# Shaping an antibody Fv against a Pseudomonas ABC transporter permease

The target is an ABC transporter permease from Pseudomonas, possibly a single domain of it: MNQIVDYLENGLRALLVSGLAYAAQLVMKLGVRLYARNVLSAVEMRFMLGFSSTLSSTSIRLLRTPRQ

The starting Fv, with each chain numbered sequentially: VH: QVQLVQSGGEVKKPGASVKVSCKASGYNVNDLVISWVRQAPGQGLEWMGWIYLKNGKTNYEQKFQGRVTMTTDTSTGTAYMELRSLTSDDTAVYYCARDLGGGFPEYLGIILNVWGQGTTVTVSS VL: DIQLTQSPDSLAVSLGERATINCKSSQSLLNSNNGLNYLAWYQQKPGQPPKLLIYWADTRESGVPDRFSGSGSGTDFTLTISSLQAEDVAVYYCQQSLEYPVTFGGGTKVDIK

Predicted structure:
Amino acid sequence: MNQIVDYLENGLRALLVSGLAYAAQLVMKLGVRLYARNVLSAVEMRFMLGFSSTLSSTSIRLLRTPRQ
Amino acid sequence: QVQLVQSGGEVKKPGASVKVSCKASGYNVNDLVISWVRQAPGQGLEWMGWIYLKNGKTNYEQKFQGRVTMTTDTSTGTAYMELRSLTSDDTAVYYCARDLGGGFPEYLGIILNVWGQGTTVTVSS
Amino acid sequence: DIQLTQSPDSLAVSLGERATINCKSSQSLLNSNNGLNYLAWYQQKPGQPPKLLIYWADTRESGVPDRFSGSGSGTDFTLTISSLQAEDVAVYYCQQSLEYPVTFGGGTKVDIK
Repeated sequence: MNQIVDYLENGLRALLVSGLAYAAQLVMKLGVRLYARNVLSAVEMRFMLGFSSTLSSTSIRLLRTPRQ
Repeated sequence: QVQLVQSGGEVKKPGASVKVSCKASGYNVNDLVISWVRQAPGQGLEWMGWIYLKNGKTNYEQKFQGRVTMTTDTSTGTAYMELRSLTSDDTAVYYCARDLGGGFPEYLGIILNVWGQGTTVTVSS
Repeated sequence: DIQLTQSPDSLAVSLGERATINCKSSQSLLNSNNGLNYLAWYQQKPGQPPKLLIYWADTRESGVPDRFSGSGSGTDFTLTISSLQAEDVAVYYCQQSLEYPVTFGGGTKVDIK
């Protein structure tokens, strides 16, 4: 019973970590495409890169955090 | 779309200087970072540095530090690269290129997505 | 300085066949903070400036045909042309920008057999 709960929680954590990492790279790739086409200003691009960095650091923090 | 048009080719004597221009056209050109890259005849590519057109901030490759000066004219959207104390080893095609990562190197690295046509500089005695 | 070694120096490939170009870095190009490798690929035809094909090792630049793909991580990278076309005859360069100075590989010349 406790092993099934541990399995599900570890699975959900892995999905969240992977999802945040994927989202961070998607934001960067989208940002570069828009910036290259001059749709974004430098200020807007910096905002998107900051958002991506937040997603990435959250993913790393969740990967390193002990189970609660 | 960003386009980069460079000044015409030049022939110089050893010891002289050369100044190559790179005019950017398109939307928001002063937000651009321009890298300079050269290519000697039959050789590979060599990165020289970049300049941010908006404020003239530069980053020079150490090999060229002291011999190169990059400047900008924000009213025309033009970058300039001046190379001093020329020798025959400086004979090359000089390219300017838009650097998508220059304003954000810690996030993007250096990504040279639009290139000028090149300016041939020949140094001969 | 990070050195990039390309192989082969030249290759000849029949039209419609696969061309494979390798780039080996003297140090890892992986930025562990974002999981991206700071390697780009450029194509240069005679008398023309280089043209960006791939950045971050595997991200295709807008307008680049699907037959061009990049792969690899860390120190070993590959550019693949899945079905070589006549217009693909060029010299190909890899470029790293994990650290200054920005450096390029020596180039790989691709010809039709």

Every structure and binding outcome here is predicted by computation; none is measured.

## The heavy-chain loops and nearby framework

Problem: Heavy Tyr52 has no steady target contact, while heavy Glu106 forms a salt bridge with target Arg46. How do Tyr52→Met and Glu106→Phe fare?

Solution: The mutant is favored by the calculation and becomes the parent sequence, the best so far, on which further changes are made. Neither new residue touches the target steadily, so contacts do not explain the gain, but the salt bridge appears dispensable.

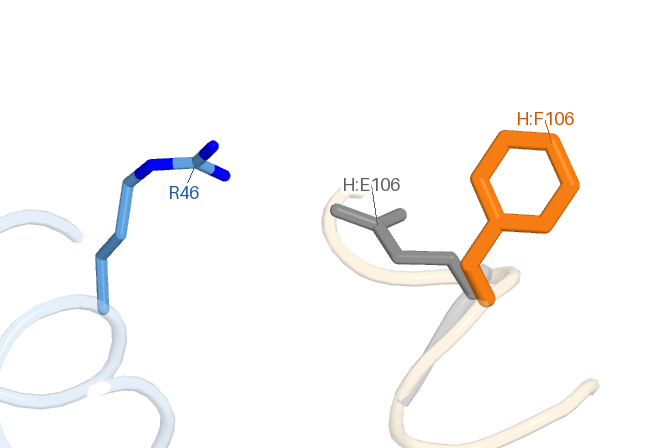
Heavy Glu106→Phe near target Arg46, with the old side chain gray, the new one orange and target residues blue. These views use one predicted model apiece and draw its polar contacts as dashes; only those that persist from model to model count as bonds in the text.

Problem: Heavy Asp31 hydrogen-bonds to target Tyr35 and the Ala42 backbone. Heavy Arg98 bonds to the target's Asn38 and the backbone of its Tyr35 and Ala36. What follows from Asp31→Ile with Arg98→His?

Solution: This pair is predicted to be severely damaging, and no reliable complex emerges. Isoleucine's side chain cannot hydrogen-bond and histidine lacks arginine's reach, so either may undo the polar network.

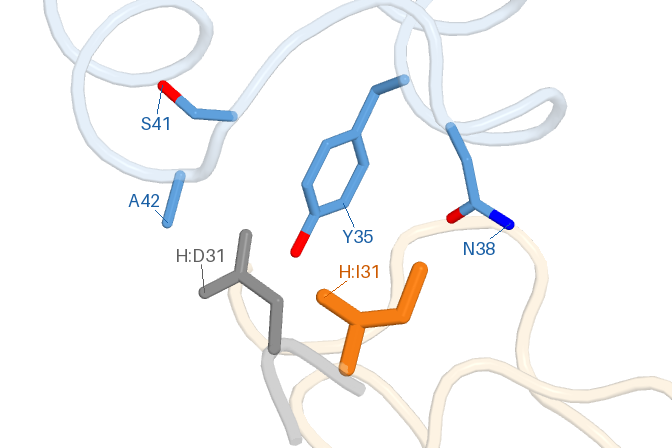
Heavy Asp31→Ile with target Tyr35, Asn38, Ser41 and Ala42.

Problem: Heavy Tyr107 rests on target Leu49, heavy Leu108 on target Val32, Met45 and Leu49, and heavy Met52 has no steady contact. What if Tyr107→Phe and Leu108→Phe accompany the reversion Met52→Tyr?

Solution: The calculation strongly disfavors this mutant and cannot place it confidently. A rigid ring at 108 may fit poorly where leucine sat, though no change is isolated.

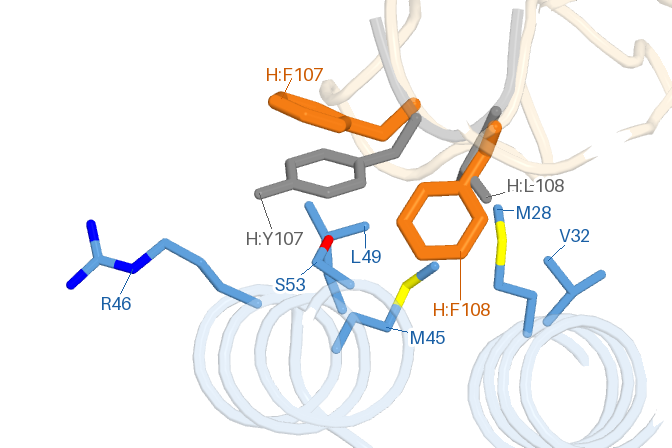
Heavy Leu108→Phe and Tyr107→Phe with target Met28, Val32, Met45, Arg46, Leu49 and Ser53.

Problem: Heavy Tyr27 grazes target Asn38, beside the hydrogen bonds made by heavy Asp31 and Arg98. What do Tyr27→His, Asp31→Glu and Arg98→Thr do?

Solution: Binding is predicted to be far weaker, with no dependable pose. Glutamate keeps the charge but extends it, and threonine is much shorter than arginine, so the bonding geometry may be lost.

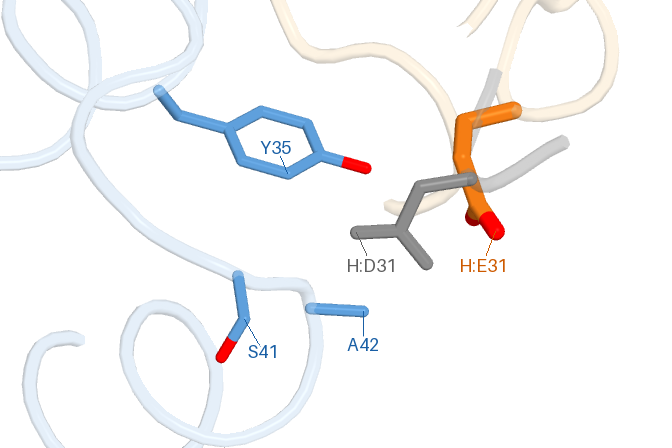
Heavy Asp31→Glu with target Tyr35, Ser41 and Ala42.

Problem: Heavy Leu100 lies against target Tyr35 and Ala36, and light framework Tyr55 against target Val32. How does Leu100→Phe with Tyr55→Ile compare?

Solution: It is strongly disfavored by the calculation, and its placement is uncertain. Both positions stay hydrophobic, which suggests that shape matters against this helix.

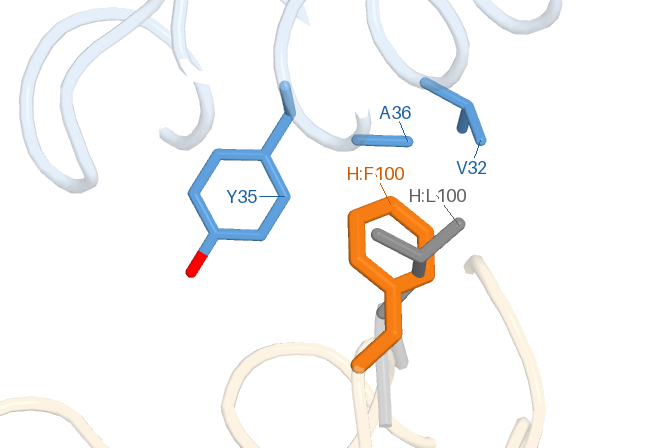
Heavy Leu100→Phe with target Val32, Tyr35 and Ala36.

## Light CDR2 and the heavy-chain contacts

Problem: Heavy Tyr107 contacts target Leu49. Light Thr59 brushes target Lys29 and Arg33, and light Arg60 brushes that same arginine. What comes of Tyr107→Met, Thr59→Tyr and Arg60→Gln?

Solution: They are predicted to be tolerated, without displacing the parent sequence. Met107 keeps the leucine contact and Tyr59 leans on both basic residues. Target Arg33 gains hydrogen bonds from Tyr59 and the Gln60 backbone, plus a salt bridge with light Glu61, yet these bring no net benefit.

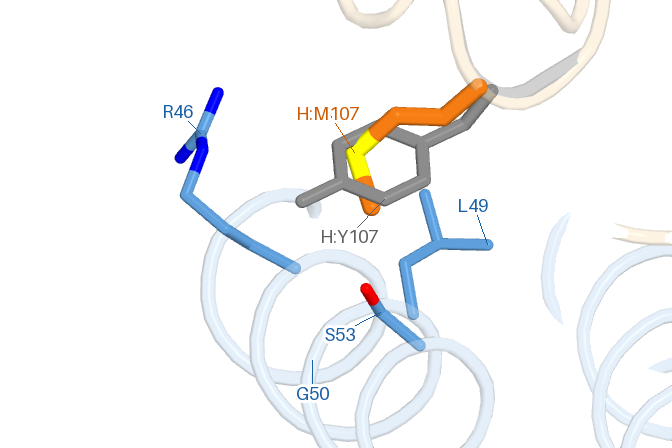
Heavy Tyr107→Met with target Arg46, Leu49, Gly50 and Ser53.

Problem: Heavy Arg98 bonds to target Tyr35, Ala36 and Asn38, while light Thr59 only skims target Lys29 and Arg33. What is the effect of Arg98→Trp with Thr59→Ala?

Solution: The mutant is predicted to bind more weakly. Trp98 touches target Ala36 but makes none of arginine's hydrogen bonds, the likely cost. Ala59 barely reaches target Lys29, and a new salt bridge between that lysine and light Asp58 does not compensate.

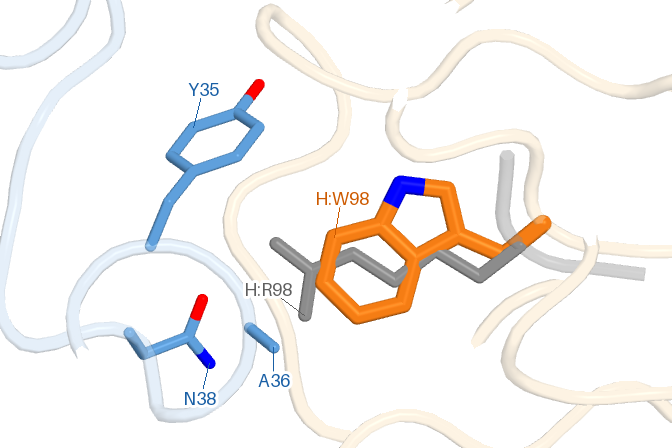
Heavy Arg98→Trp with target Tyr35, Ala36 and Asn38.

Problem: Heavy Val33 and light Ser62 lack steady contacts, and heavy Tyr107 sits on target Leu49. Where do Val33→Thr, Tyr107→Asn and Ser62→Glu lead?

Solution: The combination is predicted to be advantageous and becomes the parent sequence. Glu62 lies against target Arg33 and forms a salt bridge with target Arg37, Thr33 grazes target Tyr35, and Asn107 loses contact. Heavy Leu100 gains target Val32 as heavy Leu108 leaves it and target Met45, while heavy Pro105 meets target Arg46. Charge pairing may help, but so may this repacking.

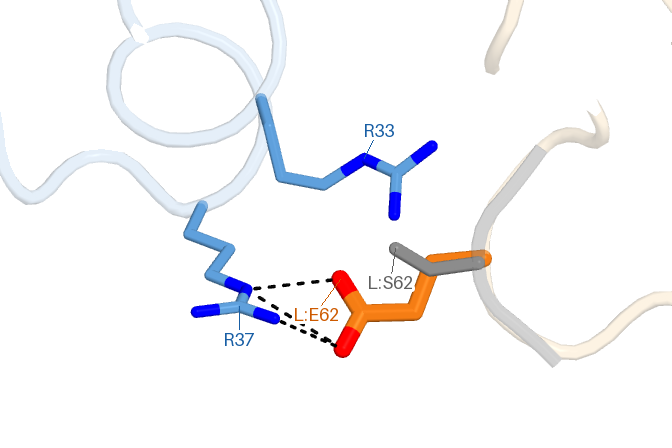
Light Ser62→Glu with target Arg33 and Arg37.

## Heavy CDR3 against the target helices

Problem: Heavy Phe106 now covers target Leu49, Gly50 and Ser53, and light Tyr38 just reaches target Met28. What happens with Phe106→Leu and Tyr38→Trp?

Solution: The calculation disfavors them. Neither new residue holds a steady contact, and the surrounding heavy loop repacks. Glycine leaves a flat patch on a helix, which a ring may cover better than leucine can.

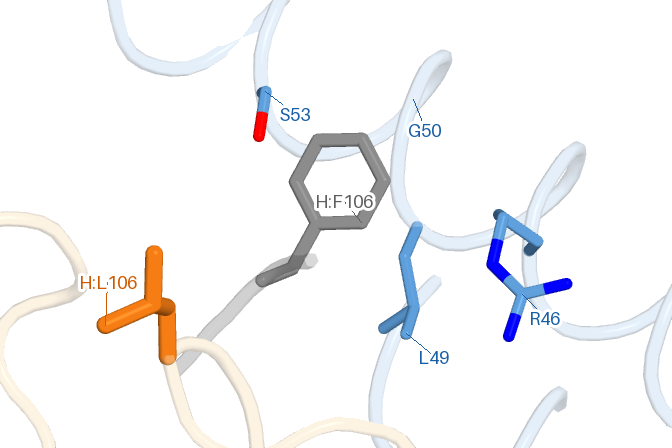
Heavy Phe106→Leu with target Arg46, Leu49, Gly50 and Ser53.

Problem: Heavy Leu100 nestles among target Val32, Tyr35 and Ala36, while light Asp58 grazes target Lys29. How does Leu100→Phe fare alongside Asp58→Glu?

Solution: Much weaker binding is predicted, and no trustworthy arrangement is found. Phe100 has now done badly with different partners, suggesting that the ring crowds this site, although it is never tested alone.

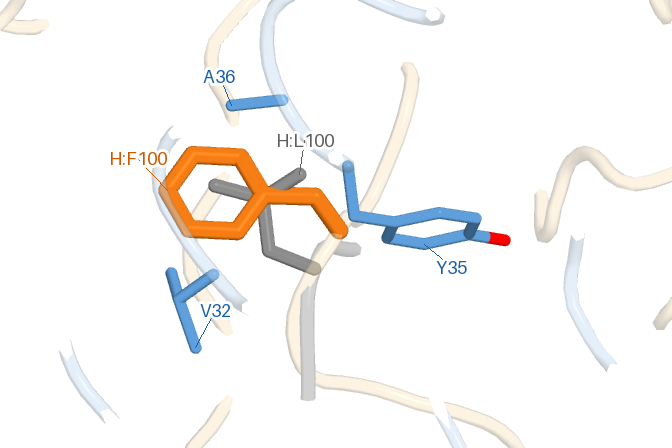
Heavy Leu100→Phe with target Val32, Tyr35 and Ala36.

Problem: Light Asn34 touches target Met28 and bonds through its backbone to target Gln25. What if Asn34→Gln is paired with heavy Leu100→Ser, at the site facing target Val32, Tyr35 and Ala36?

Solution: This is predicted to be highly damaging, leaving no credible pose. Small, polar serine probably leaves the hydrophobic site unfilled, though Gln34 could share the blame.

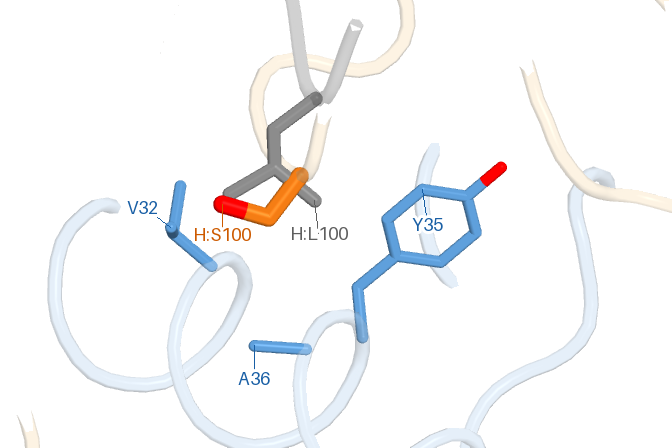
Heavy Leu100→Ser with target Val32, Tyr35 and Ala36.

Problem: Heavy Leu32 barely meets target Tyr35, and heavy Phe106 spans target Leu49, Gly50 and Ser53. What do Leu32→Ala and Phe106→Tyr bring?

Solution: The calculation finds little difference, so the parent sequence stays. Ala32 and Tyr106 keep their predecessors' contacts, although heavy Arg98 stops packing against target Ala36. Either aromatic ring seems to suit position 106.

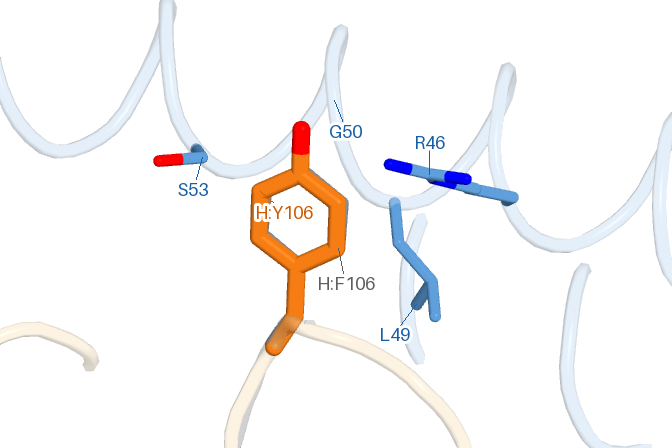
Heavy Phe106→Tyr with target Arg46, Leu49, Gly50 and Ser53.

Problem: Heavy Arg98 bonds around target Tyr35, Ala36 and Asn38, and heavy Phe106 lies over target Gly50 and its neighbors. How do Arg98→Tyr and Phe106→Pro compare?

Solution: Together they are disfavored by the calculation. Tyr98 keeps a bond to the target Tyr35 backbone but loses the others, even as heavy Tyr27 picks up target Asn38. Pro106 loses contact and heavy Pro105 leaves target Arg46, so both changes plausibly contribute.

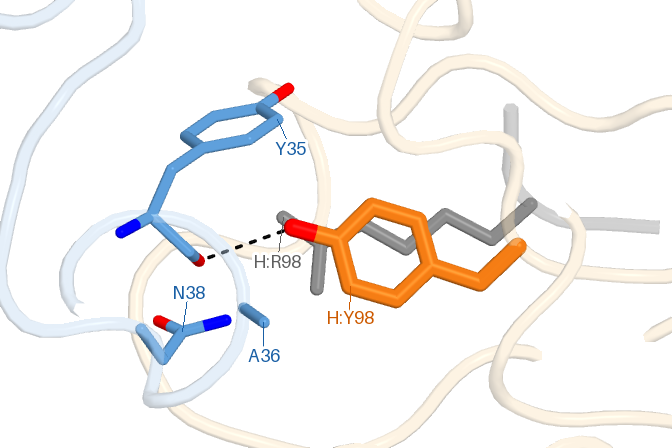
Heavy Arg98→Tyr with target Tyr35, Ala36 and Asn38.

## The light-chain side and the heavy-chain rim

Problem: Light Thr59 skims target Lys29 and Arg33, and light Glu62 pairs with target Arg37. What results from Thr59→Gln with the reversion Glu62→Ser?

Solution: The exchange is predicted to be neutral and is not kept. Ser62 loses contact, while Gln59 touches target Lys29 and hydrogen-bonds to target Arg33. Either one polar contact offsets the other, or the salt bridge contributes little.

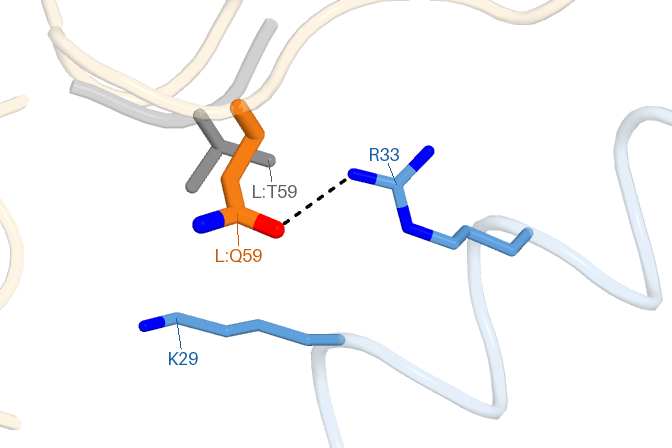
Light Thr59→Gln with target Lys29 and Arg33.

Problem: Light Asn34 contacts target Gln25 and Met28, and light Tyr55 contacts target Val32. What is the outcome of Asn34→Leu with Tyr55→Trp?

Solution: This mutant is predicted to bind more weakly. Leu34 additionally reaches target Ser53 and Ser56, and Trp55 adds target Lys29 and Arg33. However, heavy Phe104 leaves target Leu49 and heavy Phe106 leaves target Ser53, so light-chain gains may come at the heavy loop's expense.

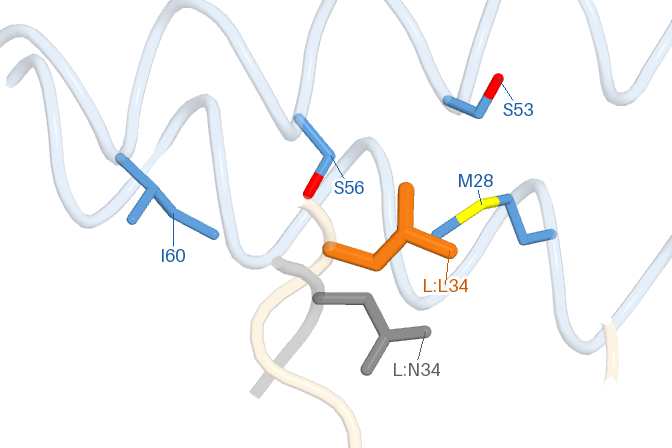
Light Asn34→Leu with target Met28, Ser53, Ser56 and Ile60.

Problem: Light Ser32 grazes target Ile60, light Leu36 rests on target Gln25 and Met28, and the light Arg60 backbone bonds to target Arg33. What about Ser32→Leu, Leu36→Tyr and Arg60→Tyr?

Solution: All together are predicted to be tolerated, but the parent sequence stands. Leu32 remains peripheral, and Tyr36 adds target Lys29 and a bond to the target Gln25 backbone. Light Gly35 and position 60 lose their hydrogen bonds, so gains and losses may cancel.

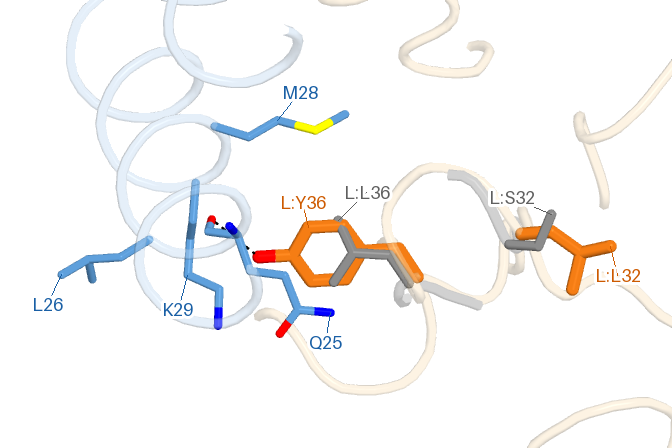
Light Leu36→Tyr and Ser32→Leu with target Gln25, Leu26, Met28 and Lys29.

Problem: Heavy Leu32 brushes target Tyr35, and heavy Pro105 sits against target Arg46. How do Leu32→Met and Pro105→Gly fare?

Solution: Predicted binding is essentially unchanged, and neither is kept. Met32 only grazes target Tyr35 and Asn38, Gly105 loses contact, and heavy Arg98 settles against target Tyr35. Both changed positions appear secondary.

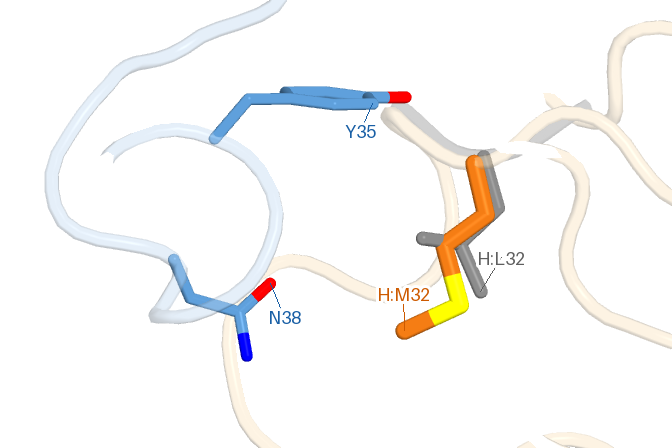
Heavy Leu32→Met with target Tyr35 and Asn38.

## What the target wants

The best design carries heavy Val33→Thr, Tyr52→Met, Glu106→Phe and Tyr107→Asn, plus light Ser62→Glu. It is predicted to bind much more tightly than the start, with moderate confidence in its interface.

Its sequence is: VH: QVQLVQSGGEVKKPGASVKVSCKASGYNVNDLTISWVRQAPGQGLEWMGWIMLKNGKTNYEQKFQGRVTMTTDTSTGTAYMELRSLTSDDTAVYYCARDLGGGFPFNLGIILNVWGQGTTVTVSS VL: DIQLTQSPDSLAVSLGERATINCKSSQSLLNSNNGLNYLAWYQQKPGQPPKLLIYWADTREEGVPDRFSGSGSGTDFTLTISSLQAEDVAVYYCQQSLEYPVTFGGGTKVDIK

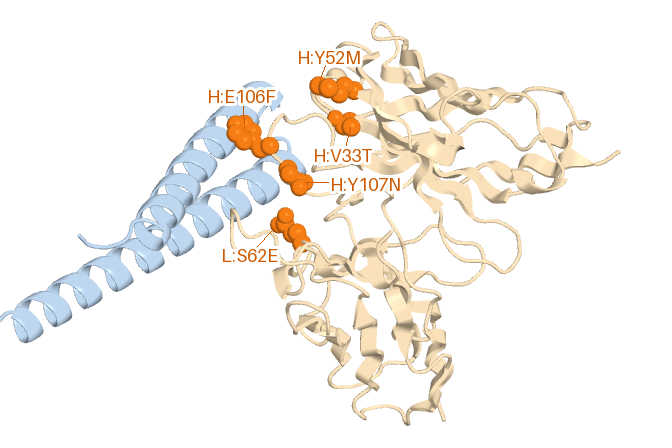
The final complex, with the target pale blue, the binder pale orange and side chains that differ from the start as orange spheres.

The predictions favor keeping heavy Asp31 and Arg98, which hydrogen-bond to exposed backbone and the loop around target Asn38. They favor leucine at heavy 100 against target Val32, Tyr35 and Ala36, and phenylalanine or tyrosine at heavy 106 over target Gly50. Heavy Phe104, never varied, and Leu108 complete the hydrophobic surface against target Leu49.

On the light chain, Asn34, Leu36, Tyr55 and Trp56 cover the target helix from Gln25 to Val32. Its basic Arg33 and Arg37 accept polar partners, such as light Gln59 or Glu62.

Since changes come in groups, individual roles remain inferences. Still, the predictions argue against replacing heavy Arg98, resizing heavy Leu100, removing the ring at heavy 106, or gaining light-chain contacts that loosen heavy CDR3.